The target is a MADF domain-containing protein.

Target sequence: MSSETMVWTDAMREILIKSVQRQECIWNFSNVDYRNATKKRQIFWEIAQEMSEMFGLALKGTHTSRQWQHLRDQYRRAKRRMELSTVQIKPWRFMHMLKFTDATDLAEANDPM

Starting minibinder sequence: MSRRERRRREIRSQLPTLNRSIRETQERLRRAVARFRRAAGGDPEEARRAAAEIRKLMRYLRFKFIFRSELLRQLR

Predicted starting complex, target first:
């Protein structure tokens, strides 16, 4: 694998979101391992291995962790757009799937990592 | 080169690996079915392990076919 860029599809994104949701220390600021960078890197590596086998890919842990960060950023921007809109707008495709991160988003605004 | 054409090139480069992975998964499934049949009637724990692997491999094939379908759609 020499390519530094991986094609991500919505099917892959859905599986990544569900996989992260099952790993509480990645998203729950109250989890004892929330600030454990080594454990988080191991988890993203494990997700990458599972997804690679599932989709016939060669993902690294950095691919899954980077894509998770992109999804978190997109979610925050989508929330801001809906909060600032004076008209009803269509929610971002993954809006409801990422609601589980809401409490931690608030906590990170008060105690950035 | 445009962002769209760069994406299409990336998709074309991924398809051979995906197609090989599909064929390999199909072969693993065939072997798991054979394991299940050999274990039937005499080794219930091995039969359960083989059945679990069959279910996993069928699930992976479904995801791989869905993924391939989406990649091909983006090439059109």
């Amino acid at each position: 694998m020499s390519s530094e860029t991986m094609v991500w599809t919505d099917a892959m994104r859905e599986i990544l979101i569900k996989s992260v949701q099952r790993q509480e220390c990645i998203w729950n600021f109250s989890n004892v391992d929330y600030r454990n960078a080594t454990k988080k890197r191991q988890i993203f590596w494990e997700i990458a291995q599972e997804m690679s086998e599932m989709f016939g890919l060669a993902l690294k842990g950095t691919h899954t962790s980077r894509q998770w960060q992109h999804l978190r950023d997109q979610y925050r921007r989508a929330k801001r757009r809906m909060e600032l809109s004076t008209v009803q707008i269509k929610p971002w495709r993954f809006m409801h799937m990422l609601k589980f991160t809401d409490a931690t988003d608030l906590a990170e605004a008060n105690d950035p990592m | 080169m445009s962002r769209r054409e760069r994406r299409r090139r990336e998709i074309r480069s991924q398809l051979p690996t995906l197609n090989r992975s599909i064929r390999e998964t199909q072969e693993r499934l065939r072997r798991a079915v054979a394991r299940f049949r050999r274990a039937a009637g005499g080794d219930p724990e091995e039969a359960r392990r083989a059945a679990a692997e069959i279910r996993k491999l069928m699930r992976y094939l479904r995801f791989k076919f869905i993924f391939r379908s989406e990649l091909l759609r983006q090439l059109r």

All structures and effects on binding described here are a prediction model's estimates, presumably reasonable but never measured.

## Variant 1: Leu71

Changing binder Leu71 to Asn is predicted to weaken binding. Leu71, on the binder's second helix, only grazes target Val7 and Thr9, yet with Asn the binder can no longer be placed on the target with confidence. A polar amide may be a poor partner for the methyl groups of these residues. The starting sequence remains the best design so far.

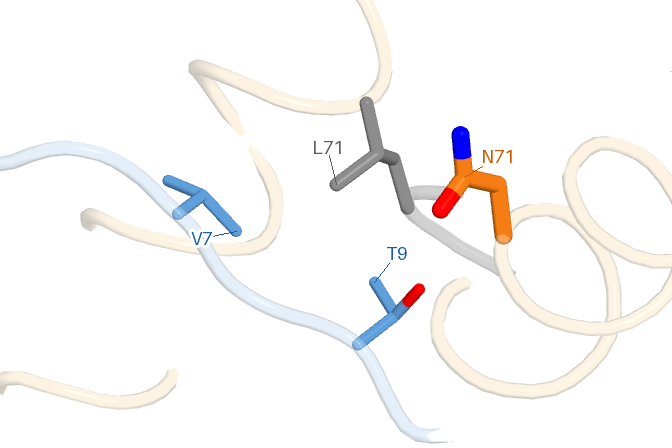
Leu71 to Asn near target Val7 and Thr9, with the old side chain in gray, the new one in orange and target residues in blue. These views use one predicted model apiece and draw its polar contacts as dashes; a bond that most other predictions lack is treated as absent in the text.

## Variant 2: Tyr60

Consider Tyr60 to Phe, also on the second helix. It leaves predicted binding about the same. Both rings rest against target Glu53 and Met54, which suggests that the tyrosine hydroxyl contributes little. The binder keeps Tyr60.

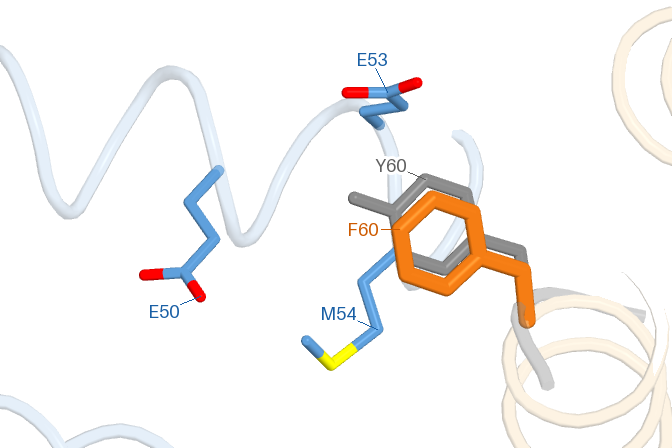
Tyr60 to Phe beside target Glu50, Glu53 and Met54.

## Variant 3: Tyr60

With Tyr60 changed to Ala, the binder's hold on the target is expected to loosen. No reliable arrangement of the complex emerges. A lone methyl group probably cannot cover the surface that the ring occupies on target Glu53 and Met54, and the edit is dropped.

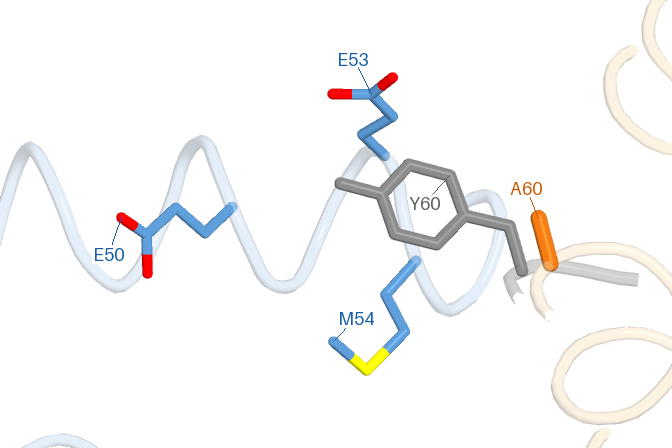
Tyr60 to Ala beside target Glu50, Glu53 and Met54.

## Variant 4: Glu10, Ser21 and Leu71

Glu10 to Asp, Ser21 to Asn and Leu71 to Trp, applied together, yield a looser predicted binder. On the first helix, Glu10 originally lies against target Val7 and Ser21 brushes target Gly56, while Leu71 on the second skims Val7 and Thr9. The new contacts are uncertain. The shorter Asp, the larger Asn or the bulky Trp could each disturb the fit, and none is kept.

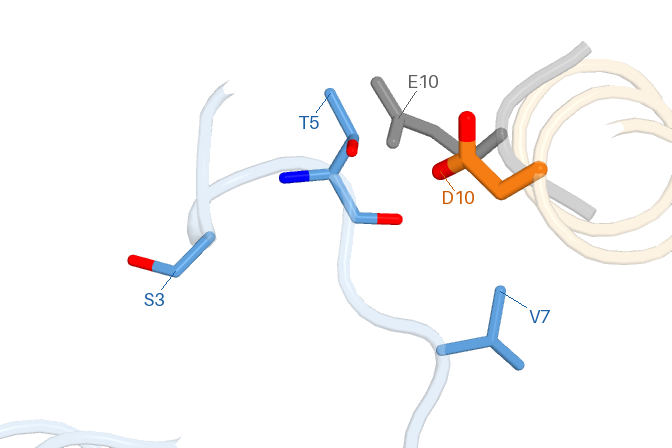
Glu10 to Asp near target Ser3, Thr5 and Val7.

## Variant 5: Gln14, Leu18 and Leu71

Combining Gln14 to Arg, Leu18 to Met and Leu71 to Ile weakens predicted binding. All three original residues meet the target lightly: Gln14 at Met6, Val7 and Leu57, Leu18 at Phe55 and Gly56, and Leu71 at Val7 and Thr9. Without a dependable model of the new complex, the added charge cannot be separated from the changes in shape. The set is discarded.

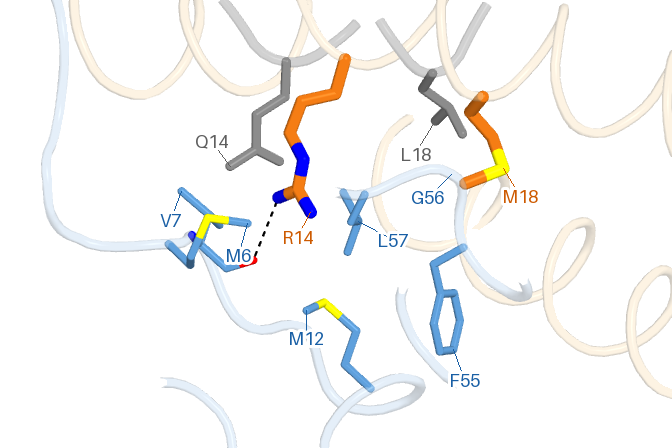
Gln14 to Arg and Leu18 to Met near target Met6, Val7, Phe55, Gly56 and Leu57.

## Variant 6: Glu10, Ile11 and Lys56

Take Glu10 to Arg, Ile11 to Gln and Lys56 to Arg. Together they hurt computed binding and are not retained. Beforehand, binder Glu10 and, more faintly, Ile11 touch target Val7, while Lys56 just reaches target Glu53. Afterward, the binder's position is unclear. Reversing a charge or removing a hydrophobic group beside Val7 may be costly, but neither is tested alone.

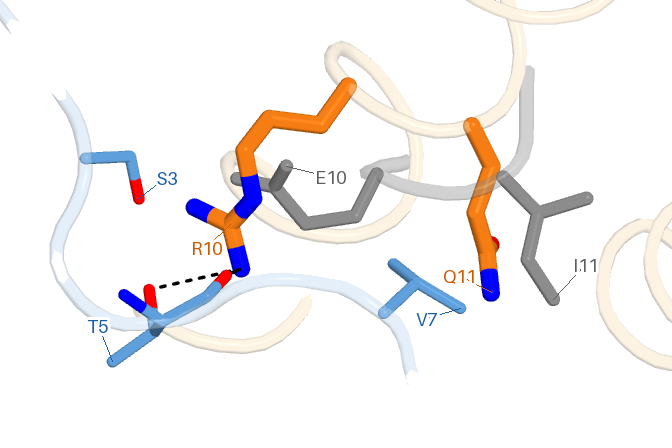
Glu10 to Arg and Ile11 to Gln near target Ser3, Thr5 and Val7.

## Variant 7: Tyr60

When Tyr60 is changed to His, the binder's modelled grip stays about level. His60 preserves the contacts with target Glu53 and Met54, and binder Leu71 now settles against target Val7. A smaller, more polar ring apparently serves as well, pointing to flat shape as the useful feature. With no clear gain, Tyr60 stays.

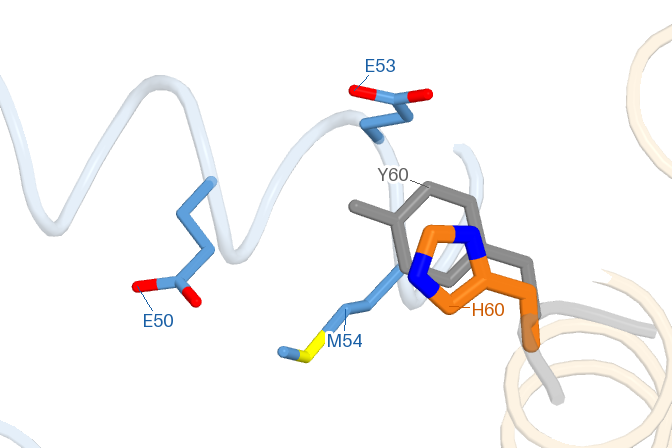
Tyr60 to His beside target Glu50, Glu53 and Met54.

## Variant 8: Phe67

Phe67 to Trp, on the second helix, yields a binder predicted to hold less tightly. Phe67 sits among target Thr9, Met12, Phe55 and Leu57, whereas the Trp variant finds no well-defined placement. Although these neighbors are mostly hydrophobic, the space between them may be too small for an indole. The edit is rejected.

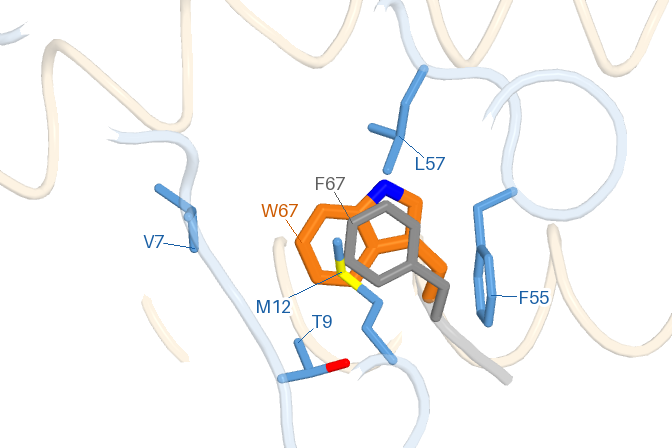
Phe67 to Trp among target Val7, Thr9, Met12, Phe55 and Leu57.

## Variant 9: Glu70

Glu70 to Asn has essentially no effect on predicted binding. Glu70, on the second helix, leans on target Thr9 with its negative charge near that of target Asp10. Asn keeps the contact and removes the charge, while binder Gln14 gains a hydrogen bond to the backbone of target Val7. The apparent repulsion thus seems to cost little, and Glu70 remains.

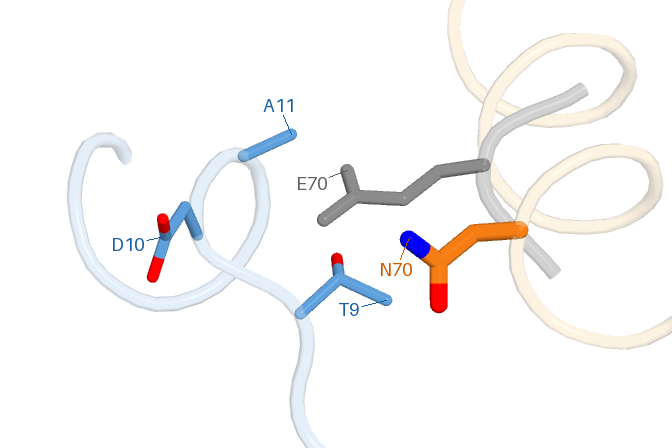
Glu70 to Asn near target Thr9, Asp10 and Ala11.

## Variant 10: Leu71

Now consider Leu71 to Phe. It hurts modelled binding and is set aside. The light contact with target Val7 and Thr9 gives way to a poorly defined complex. Since polar Asn and aromatic Phe both do worse, this site may favor leucine's particular shape as well as its hydrophobicity.

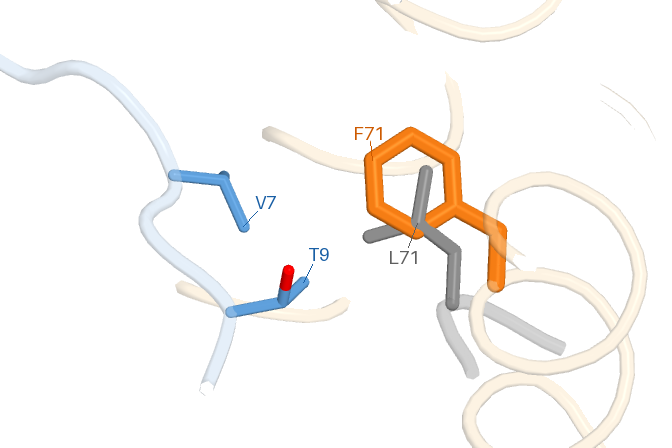
Leu71 to Phe near target Val7 and Thr9.

## Variant 11: Tyr60

Once Tyr60 is changed to Val, the binder's hold is predicted to slacken. As with Ala, its placement becomes doubtful. Val is hydrophobic, but it probably lacks the reach of a ring across target Glu53 and Met54, and its branching near the backbone suits a helix poorly. Tyr60 is retained.

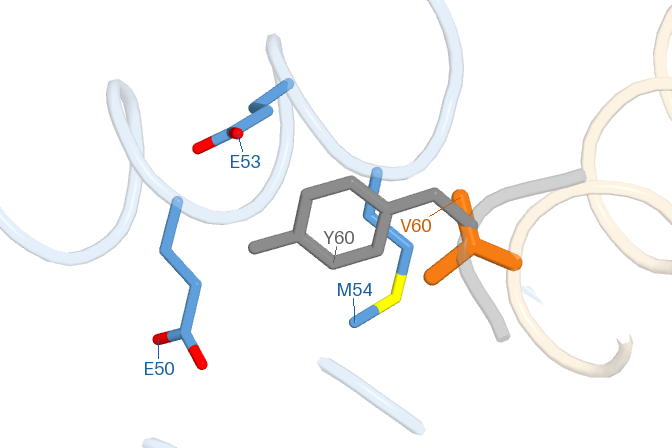
Tyr60 to Val beside target Glu50, Glu53 and Met54.

## Variant 12: Lys64

Lys64 to Asn, applied to the second helix, gives a weaker binder in the prediction. Lys64 lies along target Met54 and Phe55 and donates a hydrogen bond to the backbone of target Glu53. No trustworthy contacts can be assigned to Asn, which can also donate hydrogen bonds but is probably too short to span this surface. Lys64 stays.

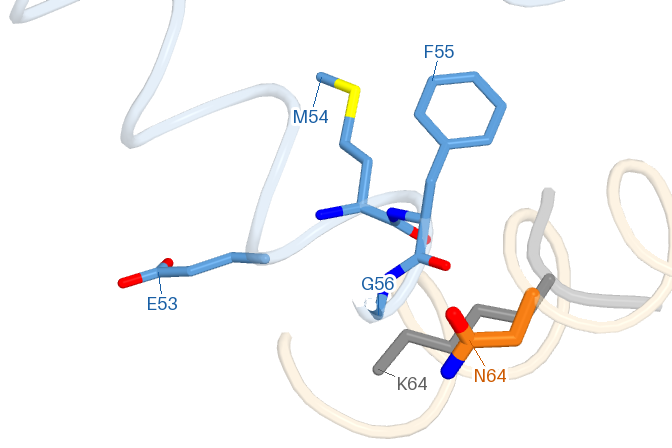
Lys64 to Asn near target Glu53, Met54, Phe55 and Gly56.

## Variant 13: Arg7, Tyr60 and Phe63

Arg7 to Glu, Tyr60 to Lys and Phe63 to Tyr together weaken computed binding. Originally, binder Arg7 skirts target Val7 and Trp8, Tyr60 covers target Glu53 and Met54, and Phe63 nestles against target Ile15, Met54 and Phe55. How the variant docks is unresolved. Losing the ring at position 60 is a plausible cause, given the Ala and Val results, although the other edits may contribute. None is carried forward.

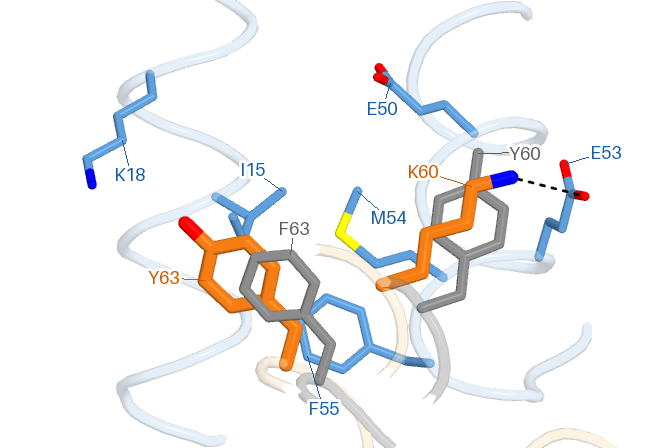
Phe63 to Tyr and Tyr60 to Lys near target Ile15, Lys18, Glu53, Met54 and Phe55.

## Variant 14: Phe67

Turn to Phe67 to Ser. It greatly helps predicted binding, and this variant becomes the best design so far. Ser gives up the ring's contacts with target Met12 and Leu57, still touches Phe55, and forms a hydrogen bond with Thr9. Elsewhere, binder Glu10 gains contact with target Thr5, while Gln14 and Glu70 form hydrogen bonds to the target backbone at Val7 and Asp10, respectively.

A reasonable inference is that a large ring keeps the surfaces from fitting closely, whereas a small hydroxyl-bearing side chain lets them settle and offers Thr9 a polar partner. This also agrees with the Trp result. A residue that touches many neighbors can still be too large for its site.

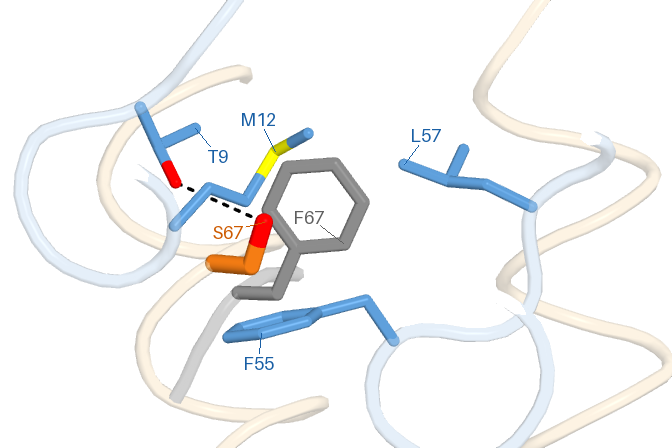
Phe67 to Ser among target Thr9, Met12, Phe55 and Leu57.

## Variant 15: Glu10, Tyr60 and Glu70

With Glu10 to Ile, Tyr60 to Ile and Glu70 to Gln added to the Ser67 design, the hold is expected to loosen. Ile10 keeps the contacts with target Thr5, Met6 and Val7, and Gln70 adds hydrogen bonds to target Thr9 and the Ala11 backbone. However, Ile60 touches target Met54 without reaching Glu53, and binder Gln14 shifts its packing from target Val7 to Met6. Loss of the ring may outweigh the added bonds, though no edit is isolated. All three are dropped.

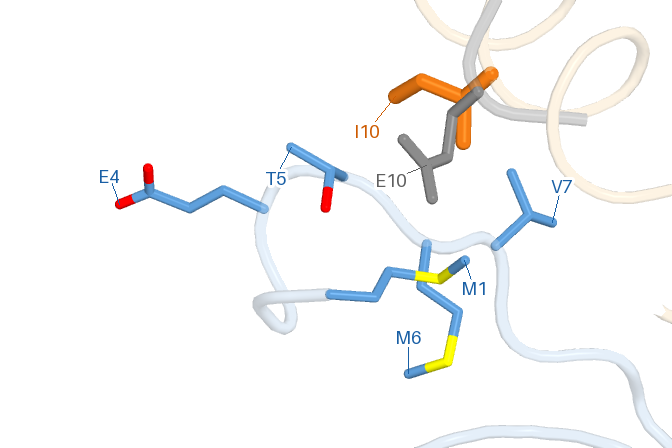
Glu10 to Ile near target Met1, Glu4, Thr5, Met6 and Val7.

## Variant 16: Ile66

Ile66 to Arg, on the second helix, yields a binder predicted to be roughly equivalent to the best design so far. Ile66 scarcely reaches target Ala11, whereas Arg rests against it and forms a salt bridge with target Glu14. Meanwhile, binder Lys64 loses its hydrogen bond to the backbone of target Glu53. Gain and loss may cancel, and Ile66 is kept.

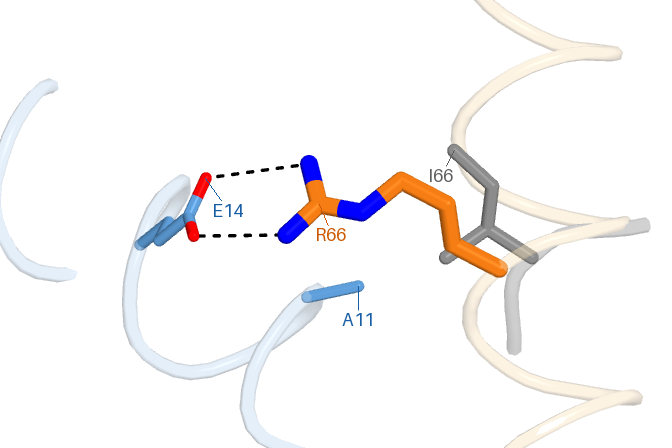
Ile66 to Arg near target Ala11 and Glu14.

## Variant 17: Thr17

Thr17 to Arg, on the first helix, makes little difference to modelled binding. Thr17 has only a glancing contact with target Gly56. The longer Arg lies against both Gly56 and Leu57, and binder Gln14 picks up target Met6. These added loop contacts bring no evident benefit, so Thr17 remains.

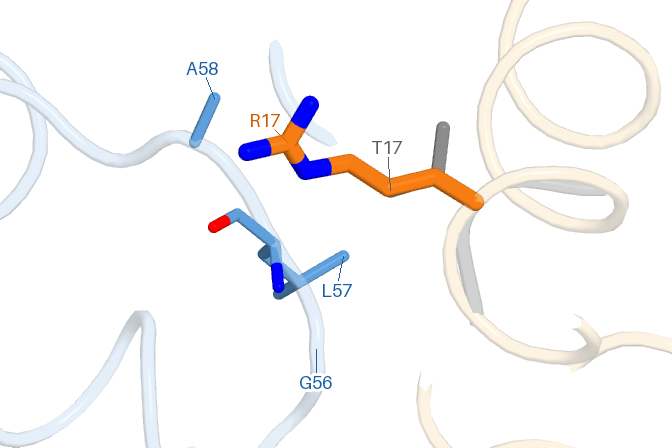
Thr17 to Arg near target Gly56, Leu57 and Ala58.

## Variant 18: Gln14, Glu53 and Phe63

Consider the binder edits Gln14 to Val, Glu53 to Leu and Phe63 to Tyr. Together they help predicted binding, and all are kept. Val14 stays against target Val7 but lacks the backbone hydrogen bond of Gln, and binder Ile11 and Leu71 lose their packing on Val7. Tyr63 meets target Ile15, Met54 and Phe55, just as Phe does. Binder position 53 makes no consistent target contact as either Glu or Leu.

The contacts do not explain the gain. Val may suit its nonpolar neighbor, and Leu may affect the binder's own fold, but no single edit can be credited.

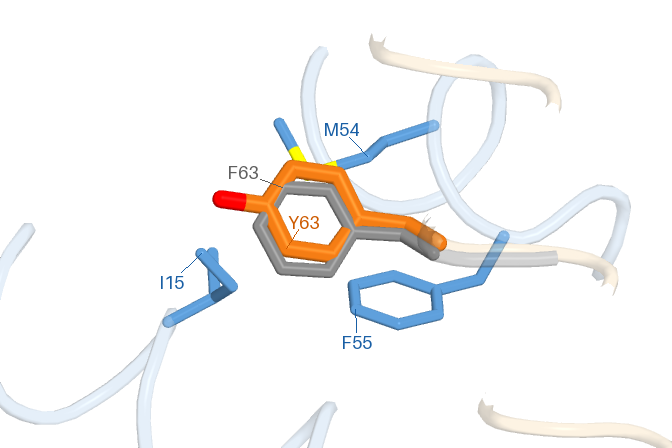
Phe63 to Tyr beside target Ile15, Met54 and Phe55.

## The resulting design

The best design overall is variant 18, which carries Gln14 to Val, Glu53 to Leu, Phe63 to Tyr and Phe67 to Ser. It is predicted to bind far better than the starting design, with a confidently modelled interface.

Final sequence: MSRRERRRREIRSVLPTLNRSIRETQERLRRAVARFRRAAGGDPEEARRAAALIRKLMRYLRYKFISRSELLRQLR

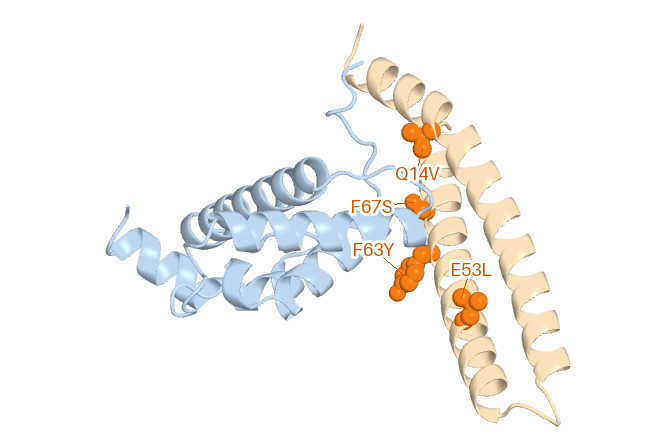
The whole final complex, with the target in pale blue, the binder in pale orange and side chains that differ from the start as orange spheres.

## What the target wants from a binder

The predictions favor an interface carried mainly by the binder's second helix, where positions 60, 63 and 64 gather around target Met54. Position 60 does best with a flat ring, whether Tyr, Phe or His. Position 63 holds Phe or Tyr against target Ile15 and Phe55, and position 64 favors the long Lys over Asn. The clearest gain comes from a small, polar Ser at 67, hydrogen bonded to target Thr9. Nearby, position 70 accepts Glu or Asn, while 71 prefers Leu. On the first helix, Arg6, Glu10, Val14 and Ser21 add contacts with the target's loops at Met1, Thr5, Val7 and Gly56.

The predictions disfavor short, ringless side chains at 60, bulky aromatics at 67, and Asn or Phe at 71. Extra contacts from Arg at 17 or 66 offer no clear advantage. Matching each side chain to the space available appears to matter more on this target than simply adding interactions.